Q: How does an antibody grip a site where charged arginines lie among small hydrophobic side chains and exposed backbone? The target is a DUF2188 domain-containing protein from Pseudomonadaceae, and the binder is an Fv.

Target: MAELTVRVRCASGGLYVATIPGTKHRATSTQDSRAAARAVARKLYEGAESITATLFSHDGTDVELWHCQVEVE

Starting Fv: VH: QITLKESGPTLVKPTQTLTLTCTFSGFSLDEEYIGLSWIRQPPGKALEWLASIDWKDNKYYNPSLKSRLTVTKDTSKNQVVLTMTNMDPVDTATYYCARADFDLIDYWGQGTLVTVSS VL: DIQMTQSPSSLSTSVGDRVTITCRASQDVKKGLAWYQQKPGKAPKLLIYDSNILLSGVASRFSGSGSGTDFTFTISSLQPEDVATYFCQQYNNYPRTFGQGTKLEIK

This is the structural model for those sequences.
């Protein structure tokens, strides 16, 4: 099992943008922050069988931190 | 793979204008929340932020140096250019360009040493 | 401008020891703080961001904590390859500002 933290923010117009610092990986979703976080985690772990994303911190900034747990079998 | 490389003169004379180019690959400044920053480090001293430019072409300058600095980008060439006027020996430093994920610097170029002397 | 003050300015200790470096901001920077490692002649390398989030691929002996004005960077068990200068940097406010650095050496 792998774990990572994803940064997510919402652009104007309701587009959620997720990034993994230190990598080139980014993903977007019009659904919500969780969907964007899961999408970028799958780009890093393409063989993922499951990805669970939990909001880790929201400190009054426009950047959310999502903790992703990735099962790769 | 993300890379950044600084290029420009390594020696300039006092009062001259320094022009540095950052050429990067593996990302674009069209990507939302991506920015590029210029930071310098005098030999043996602390890092000092100089300027940043973001995907919307907003520009941010260190207030102590603002009158001397200009940052511009050419997204089609994957380049950002820093211009710093009226160079002085105290400006001798290694100059870095760096990628920012919104507000977080996560990749640095190798740096280029610029010496200012007669 | 937000001043970042690191302590100590230098530290010499033994392999296997716990290392603690502190960084104090002159104003609230929330969790907008990163820690960088810089080896001689090299660019800084990001280790920890948003105060306590370890960058993917960075060794687990590195950790960070804090919020607001008081921040701590820890190496749980010093290794020879950890000899470097360590900087904090705040990115909650403009201008972006760096701590003066902590030079870490092995006895």
């Amino acid at each position: 099992m792998a774990e990572l933290t994803v940064r997510v923010r919402c652009a104007s117009g309701g587009l959620y943008v997720a990034t993994i610092p230190g990598t080139k990986h980014r993903a977007t979703s019009t659904q919500d922050s969780r969907a964007a976080a899961r999408a970028v985690a799958r780009k890093l772990y393409e063989g993922a069988e499951s990805i669970t994303a939990t909001l880790f911190s929201h400190d009054g900034t426009d950047v959310e931190l999502w903790h992703c747990q990735v099962e790769v079998e | 793979q993300i890379t950044l490389k600084e290029s420009g003169p390594t020696l300039v004379k006092p009062t001259q204008t320094l022009t540095l180019t950052c050429t990067f690959s593996g990302f674009s400044l069209d990507e939302e929340y991506i920015g590029l920053s210029w930071i310098r480090q005098p030999p043996g001293k602390a890092l000092e932020w100089l300027a940043s430019i973001d995907w919307k072409d907003n520009k941010y300058y260190n207030p102590s140096l603002k009158s001397r600095l200009t940052v511009t980008k050419d997204t089609s060439k994957n380049q950002v250019v820093l211009t710093m006027t009226n160079m002085d020996p105290v400006d001798t430093a290694t100059y870095y360009c760096a990628r920012a994920d919104f507000d977080l610097i996560d990749y640095w170029g190798q740096g280029t040493l610029v010496t200012v002397s007669s | 401008d937000i001043q970042m003050t690191q302590s100590p300015s230098s530290l010499s200790t033994s392999v296997g020891d716990r290392v603690t470096i502190t960084c104090r901001a002159s104003q609230d920077v929330k969790k907008g703080l990163a820690w960088y490692q810089q080896k001689p002649g090299k660019a800084p390398k990001l280790l920890i961001y948003d105060s306590n989030i370890l960058l993917s691929g960075v060794a687990s002996r590195f950790s960070g904590s804090g919020s607001g004005t008081d921040f701590t960077f820890t190496i749980s068990s010093l290794q020879p390859e950890d000899v470097a200068t360590y900087f904090c940097q705040q990115y909650n406010n403009y201008p972006r500002t760096f701590g003066q650095g902590t030079k870490l050496e092995i006895k």

A: It must balance charge, shape and hydrogen bonding. Every structure and outcome here is computed, not measured. Numbering is sequential along each chain; H: and L: mark the antibody's heavy and light chains, and target residues have no prefix. Each variant is compared with the parent sequence, the best design so far.

Q: Would H:E31D/L:Y91R mature affinity?

A: No, predicted affinity stays flat. H:Asp31 rests against Arg26 as the glutamate did. L:Tyr91 only grazes Arg7, and its replacement puts a like charge nearby, while H:Asp103 loses its Arg7 salt bridge. Neither edit is kept.

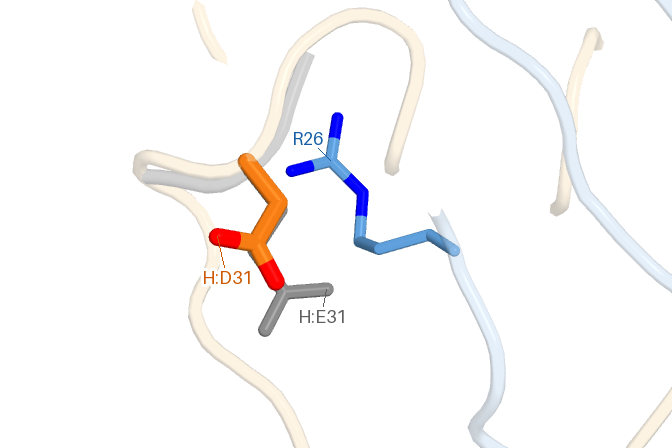
H:E31D beside Arg26, with the old side chain gray, the new one orange and target residues blue. Throughout, dashed lines are the polar contacts of just the one model drawn; the description keeps to bonds found in a majority of the models.

Q: Is H:Y107F/L:I53L a poorer binder than the parent sequence?

A: No, it is predicted to be equivalent. H:Phe107 lacks the tyrosine's hydrogen bond to the Gly22 backbone but touches Gly22 and Thr23. L:Leu53 keeps Phe56 and Leu65 while losing Thr5. The parent sequence stands.

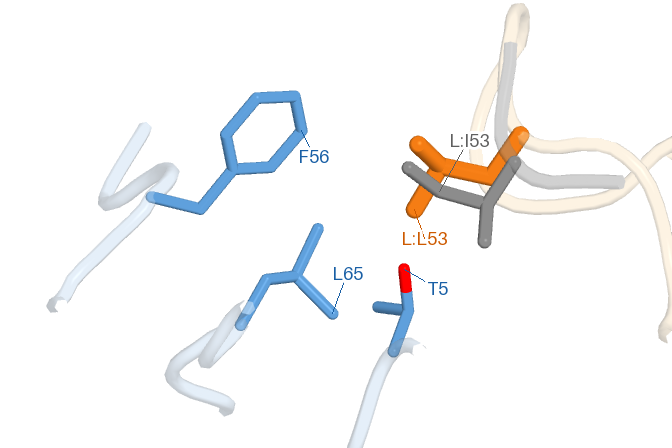
L:I53L with Thr5, Phe56 and Leu65.

Q: Up, down or flat: how does L:K31Y affect binding?

A: Down, in the prediction. L:Lys31 in CDR-L1 lies against Asp59, where a positive charge plausibly suits better than a ring. The variant has no reliable pose to confirm that, and is dropped.

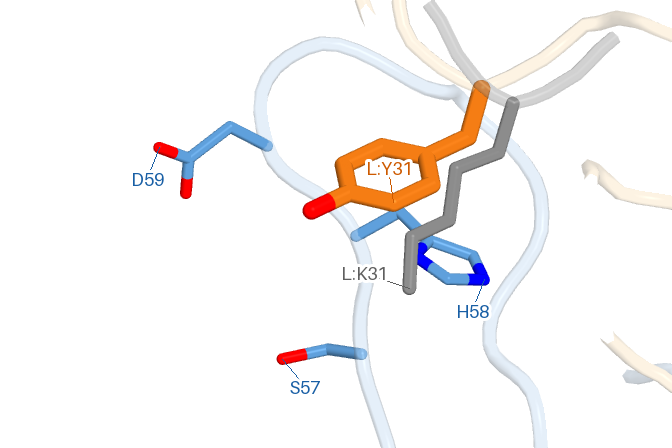
L:K31Y with Ser57, His58 and Asp59.

Q: Consider H:E32W/H:D106N. Does it raise, lower or preserve binding?

A: It lowers predicted binding. In the parent sequence, H:Glu32 makes a backbone hydrogen bond to Arg26, and H:Asp106 bonds to the Gly22 backbone. The variant cannot be placed confidently, and neither edit can be blamed alone.

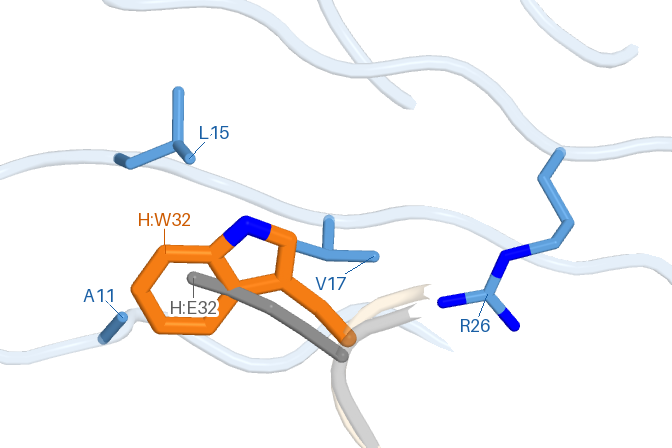
H:E32W with Ala11, Leu15, Val17 and Arg26.

Q: In which direction does H:E31D/H:F102Y push binding?

A: Upward, as modelled, and both edits are kept. In CDR-H3, H:Tyr102 retains the phenylalanine's contacts with Arg9 and Val63, adds Arg7, and hydrogen-bonds to the backbone of Arg9 and Val17. H:Asp31 stays on Arg26, while H:Tyr107 leaves Gly22. The new bonds may explain the gain, though neither edit is tested alone.

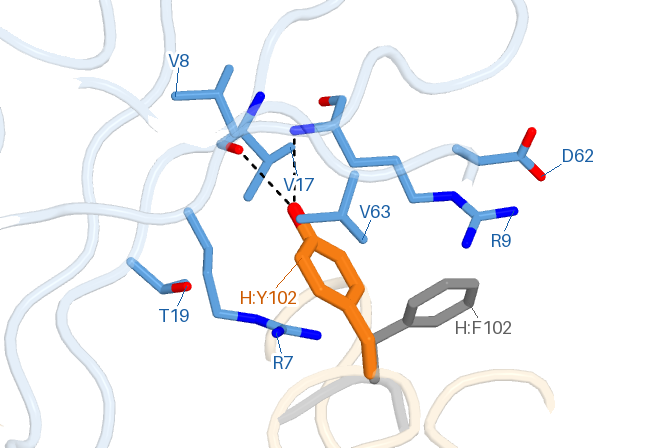
H:F102Y with Arg7, Arg9, Val17 and Val63.

Q: Does H:Y102W/H:L104I show enhanced affinity over the parent sequence?

A: No, predicted affinity is diminished. H:Tyr102 lies against the target's strands, and H:Leu104 against Arg7 and Pro21. A larger ring or earlier branching might fit poorly, but the variant's pose is too uncertain to tell.

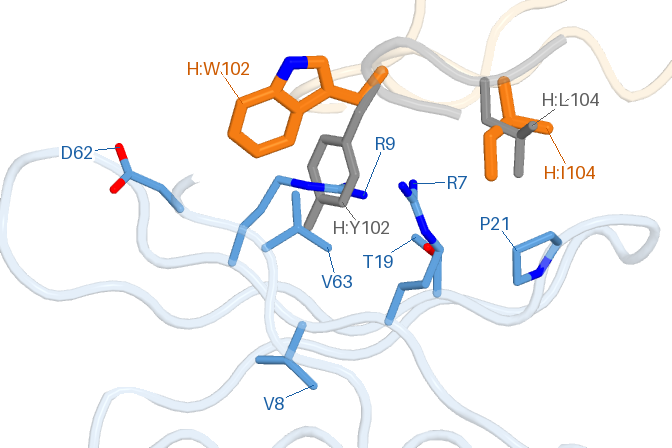
H:Y102W/H:L104I with Arg7, Arg9, Pro21 and Val63.

Q: Would L:G32R count as affinity-maturing?

A: Yes, it matures predicted affinity and is carried forward. The CDR-L1 glycine has no stable contact, whereas arginine forms a salt bridge with Asp59, hydrogen-bonds to Thr61 and touches Val63. H:Asp101 also gains a salt bridge with Arg9. These gains apparently outweigh placing a positive charge near Arg7.

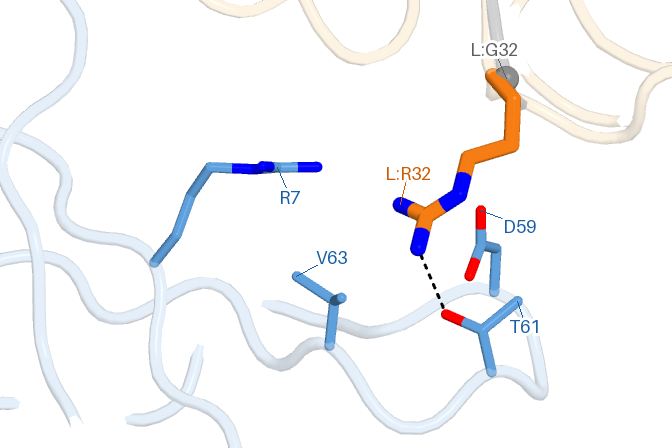
L:G32R with Arg7, Asp59, Thr61 and Val63.

Q: Is H:R99Y/H:D101L a poorer binder than the parent sequence?

A: Yes, far poorer by prediction. H:Arg99 bonds to the Thr23 backbone, while H:Asp101 pairs with Arg7 and Arg9 and bonds to Thr19. Leucine cannot replace that carboxylate chemistry, but with paired edits and no dependable pose, the cause stays open.

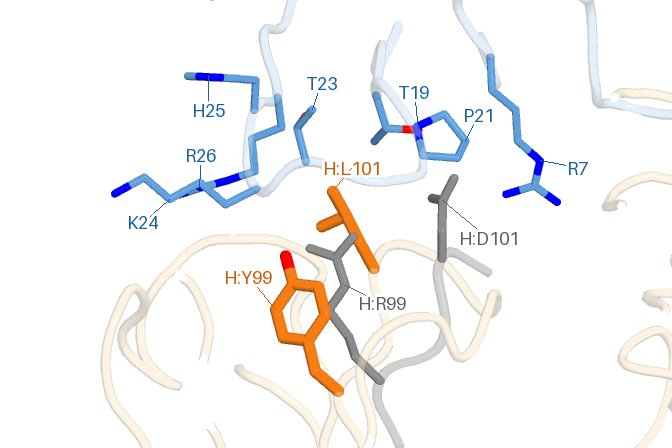
H:R99Y/H:D101L with Arg7, Thr19 and Thr23.

Q: Up, down or flat: what does H:Y33F do to binding?

A: Up, as computed, so it joins the parent sequence. The CDR-H1 ring gives up a hydrogen bond to the Cys10 backbone and packs against that residue instead, keeping Arg9, Ala11 and Val17. Perhaps the hydroxyl's bond does not repay the cost of shedding water.

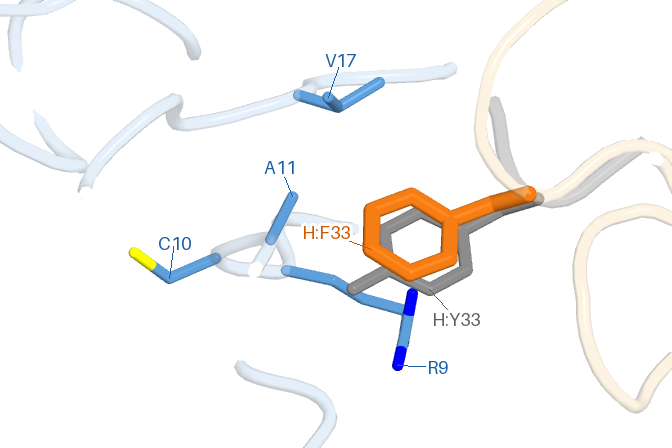
H:Y33F with Arg9, Cys10, Ala11 and Val17.

Q: Does H:R99I raise, lower or preserve binding?

A: It lowers predicted binding sharply. The arginine's hydrogen bond to the Thr23 backbone disappears, isoleucine finds no lasting contact, and H:Ile2 also loses Thr23. Reaching this target loop seems to take a long hydrogen-bond donor.

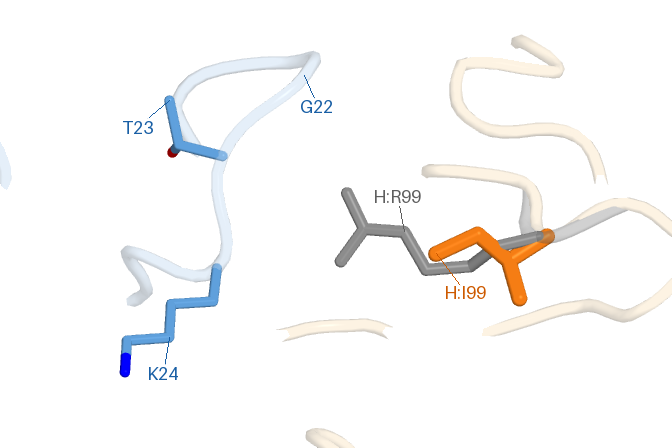
H:R99I with Gly22, Thr23 and Lys24.

Q: Which way does L:Y49I push binding?

A: Downward, in the model. The framework tyrosine spans Arg7 and Pro21, but isoleucine reaches only Pro21, which H:Leu104 now stops touching. A broad ring probably supports both the arginine and the neighbouring packing.

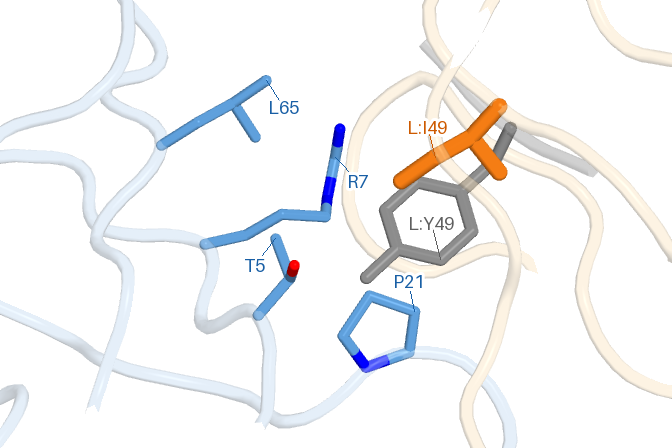
L:Y49I with Arg7 and Pro21.

Q: Does H:E32L/H:Y102M show enhanced affinity?

A: Yes, predicted affinity is greatly enhanced, and both edits are kept. H:Leu32 retains the glutamate's Val17 contact and backbone bond to Arg26, but loses Ala11. In the parent sequence, H:Tyr102 now touches Arg9, Asp62 and Val63 and bonds to Asp62. Methionine instead lies along Arg7, Val8, Arg9, Val17 and Val63, with a backbone bond to Arg7.

H:Asp101 and H:Asp103 lose their Arg7 salt bridges, and H:Asp103 pairs with Arg9. Flexible nonpolar side chains may fit these strands better, though the credit belongs to the pair.

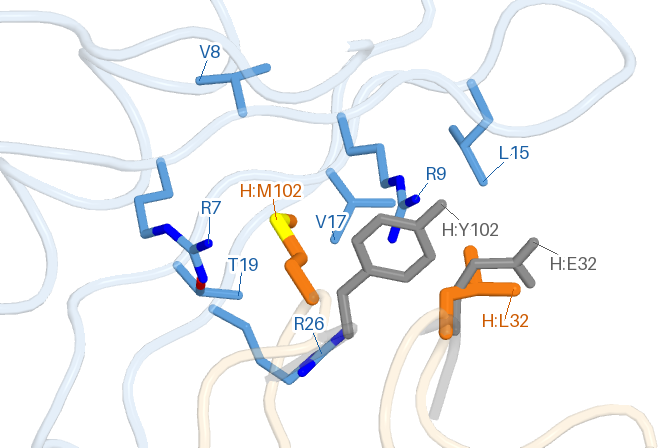
H:E32L/H:Y102M with Arg7, Val8, Arg9, Val17 and Arg26.

Q: Is L:R32K/L:Y49R a poorer binder than the parent sequence?

A: Yes, it is expected to be much poorer. L:Arg32 rests on Thr61, and L:Tyr49 on Arg7 and Pro21. Replacing that ring with a positive charge could repel Arg7, but no trustworthy pose emerges, and the lysine may contribute.

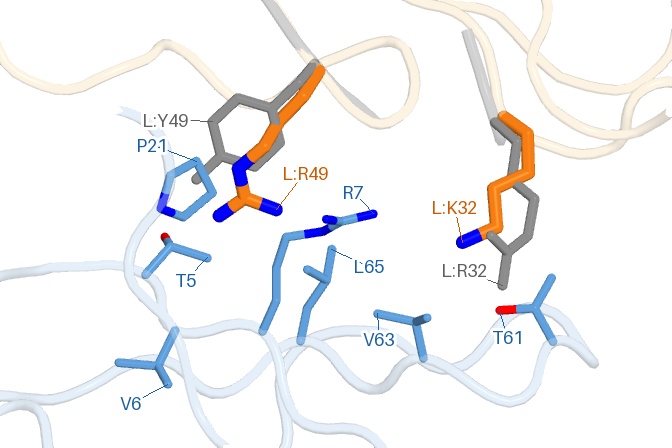
L:R32K/L:Y49R laid onto the parent sequence's pose, with Arg7, Pro21 and Thr61.

Q: Up, down or flat for H:F33V/L:R32G?

A: Far down, by prediction. H:Val33 keeps Val17 but loses Arg9, Cys10 and Ala11, and L:Gly32 gives up Thr61. Both edits shrink the contact surface, and new contacts from H:Met102 to Ala18 and Thr19 apparently cannot compensate.

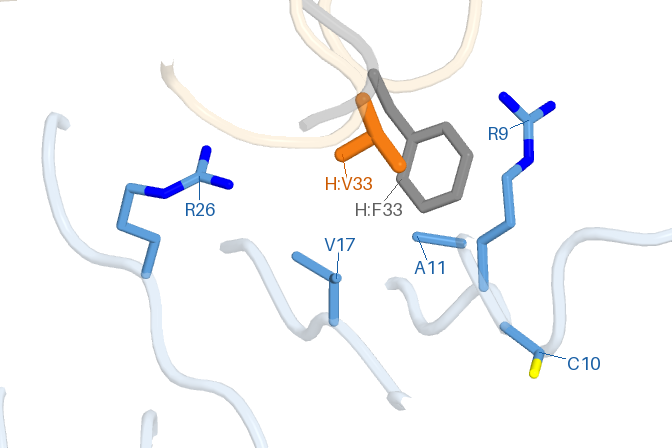
H:F33V with Arg9, Cys10, Ala11 and Val17.

Q: And H:M102I/H:D103N: is binding up, down or flat?

A: Down, as modelled. H:Ile102 keeps the backbone bond to Arg7 but loses Val8 and Val17. H:Asn103 merely brushes Arg9, where aspartate forms a salt bridge, and L:Lys31 loses a backbone bond to Asp59. Lost reach, lost charge or both could be responsible.

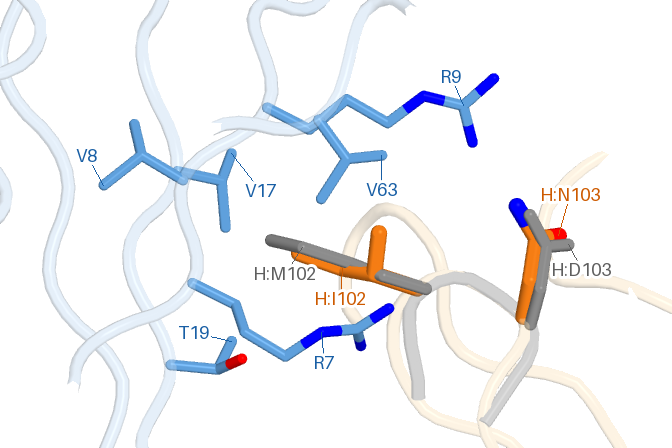
H:M102I/H:D103N with Arg7, Val8, Arg9 and Val17.

Q: Consider H:I34V/L:Y49K. Does it raise, lower or preserve binding?

A: It lowers predicted binding greatly. H:Ile34 hardly meets Arg26, whereas L:Tyr49 covers Arg7 and Pro21. Losing the ring is a plausible cause, consistent with the other edits there, but this variant has no reliable pose and isolates neither edit.

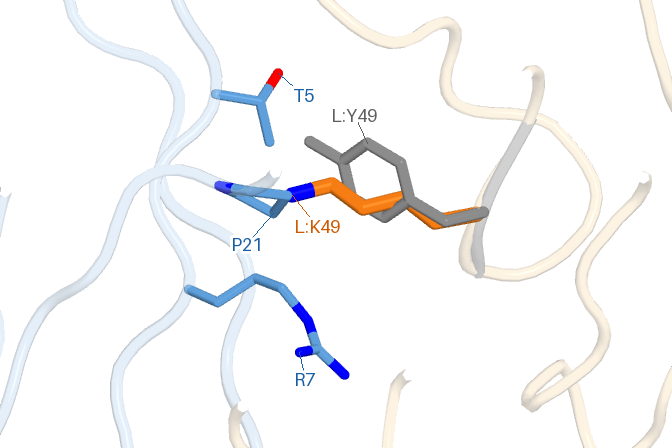
L:Y49K laid onto the parent sequence's pose, with Thr5, Arg7 and Pro21.

Q: Which design is best overall?

A: The one carrying H:E31D/H:E32L/H:Y33F/H:F102M/L:G32R. It has a confidently modelled interface and is predicted to bind far better than the start.

Final Fv: VH: QITLKESGPTLVKPTQTLTLTCTFSGFSLDDLFIGLSWIRQPPGKALEWLASIDWKDNKYYNPSLKSRLTVTKDTSKNQVVLTMTNMDPVDTATYYCARADMDLIDYWGQGTLVTVSS VL: DIQMTQSPSSLSTSVGDRVTITCRASQDVKKRLAWYQQKPGKAPKLLIYDSNILLSGVASRFSGSGSGTDFTFTISSLQPEDVATYFCQQYNNYPRTFGQGTKLEIK

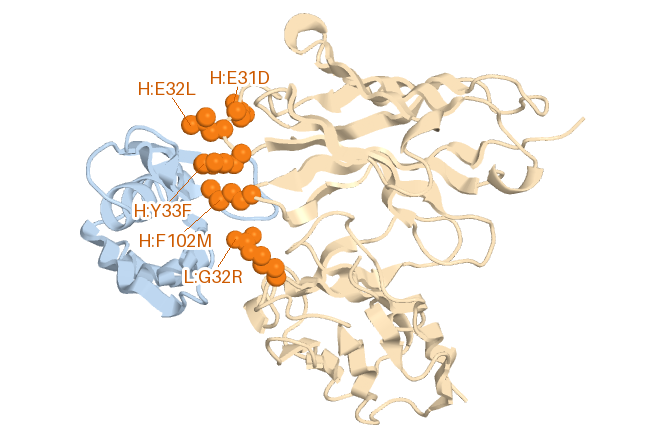
The final complex, with the target pale blue, the binder pale orange and side chains that differ from the start as orange spheres.

Q: What does this target want from a binder?

A: The predictions favor nonpolar packing around Arg9 and Val17: a phenyl ring at H:33, and methionine at H:102 together with leucine at H:32. They also favor an aromatic ring at L:49 over Arg7 and Pro21, arginine at H:99 reaching the Thr23 backbone, and arginine at L:32 reaching Thr61. Aspartates at H:101 and H:103 look suited to Thr19 and the target's arginines, though that evidence comes from paired edits.

The predictions argue against shrinking these side chains, putting tyrosine at L:31 or, probably, placing a positive charge at L:49. An extra hydrogen bond is not automatically a gain, since at H:33 they prefer the ring without its hydroxyl.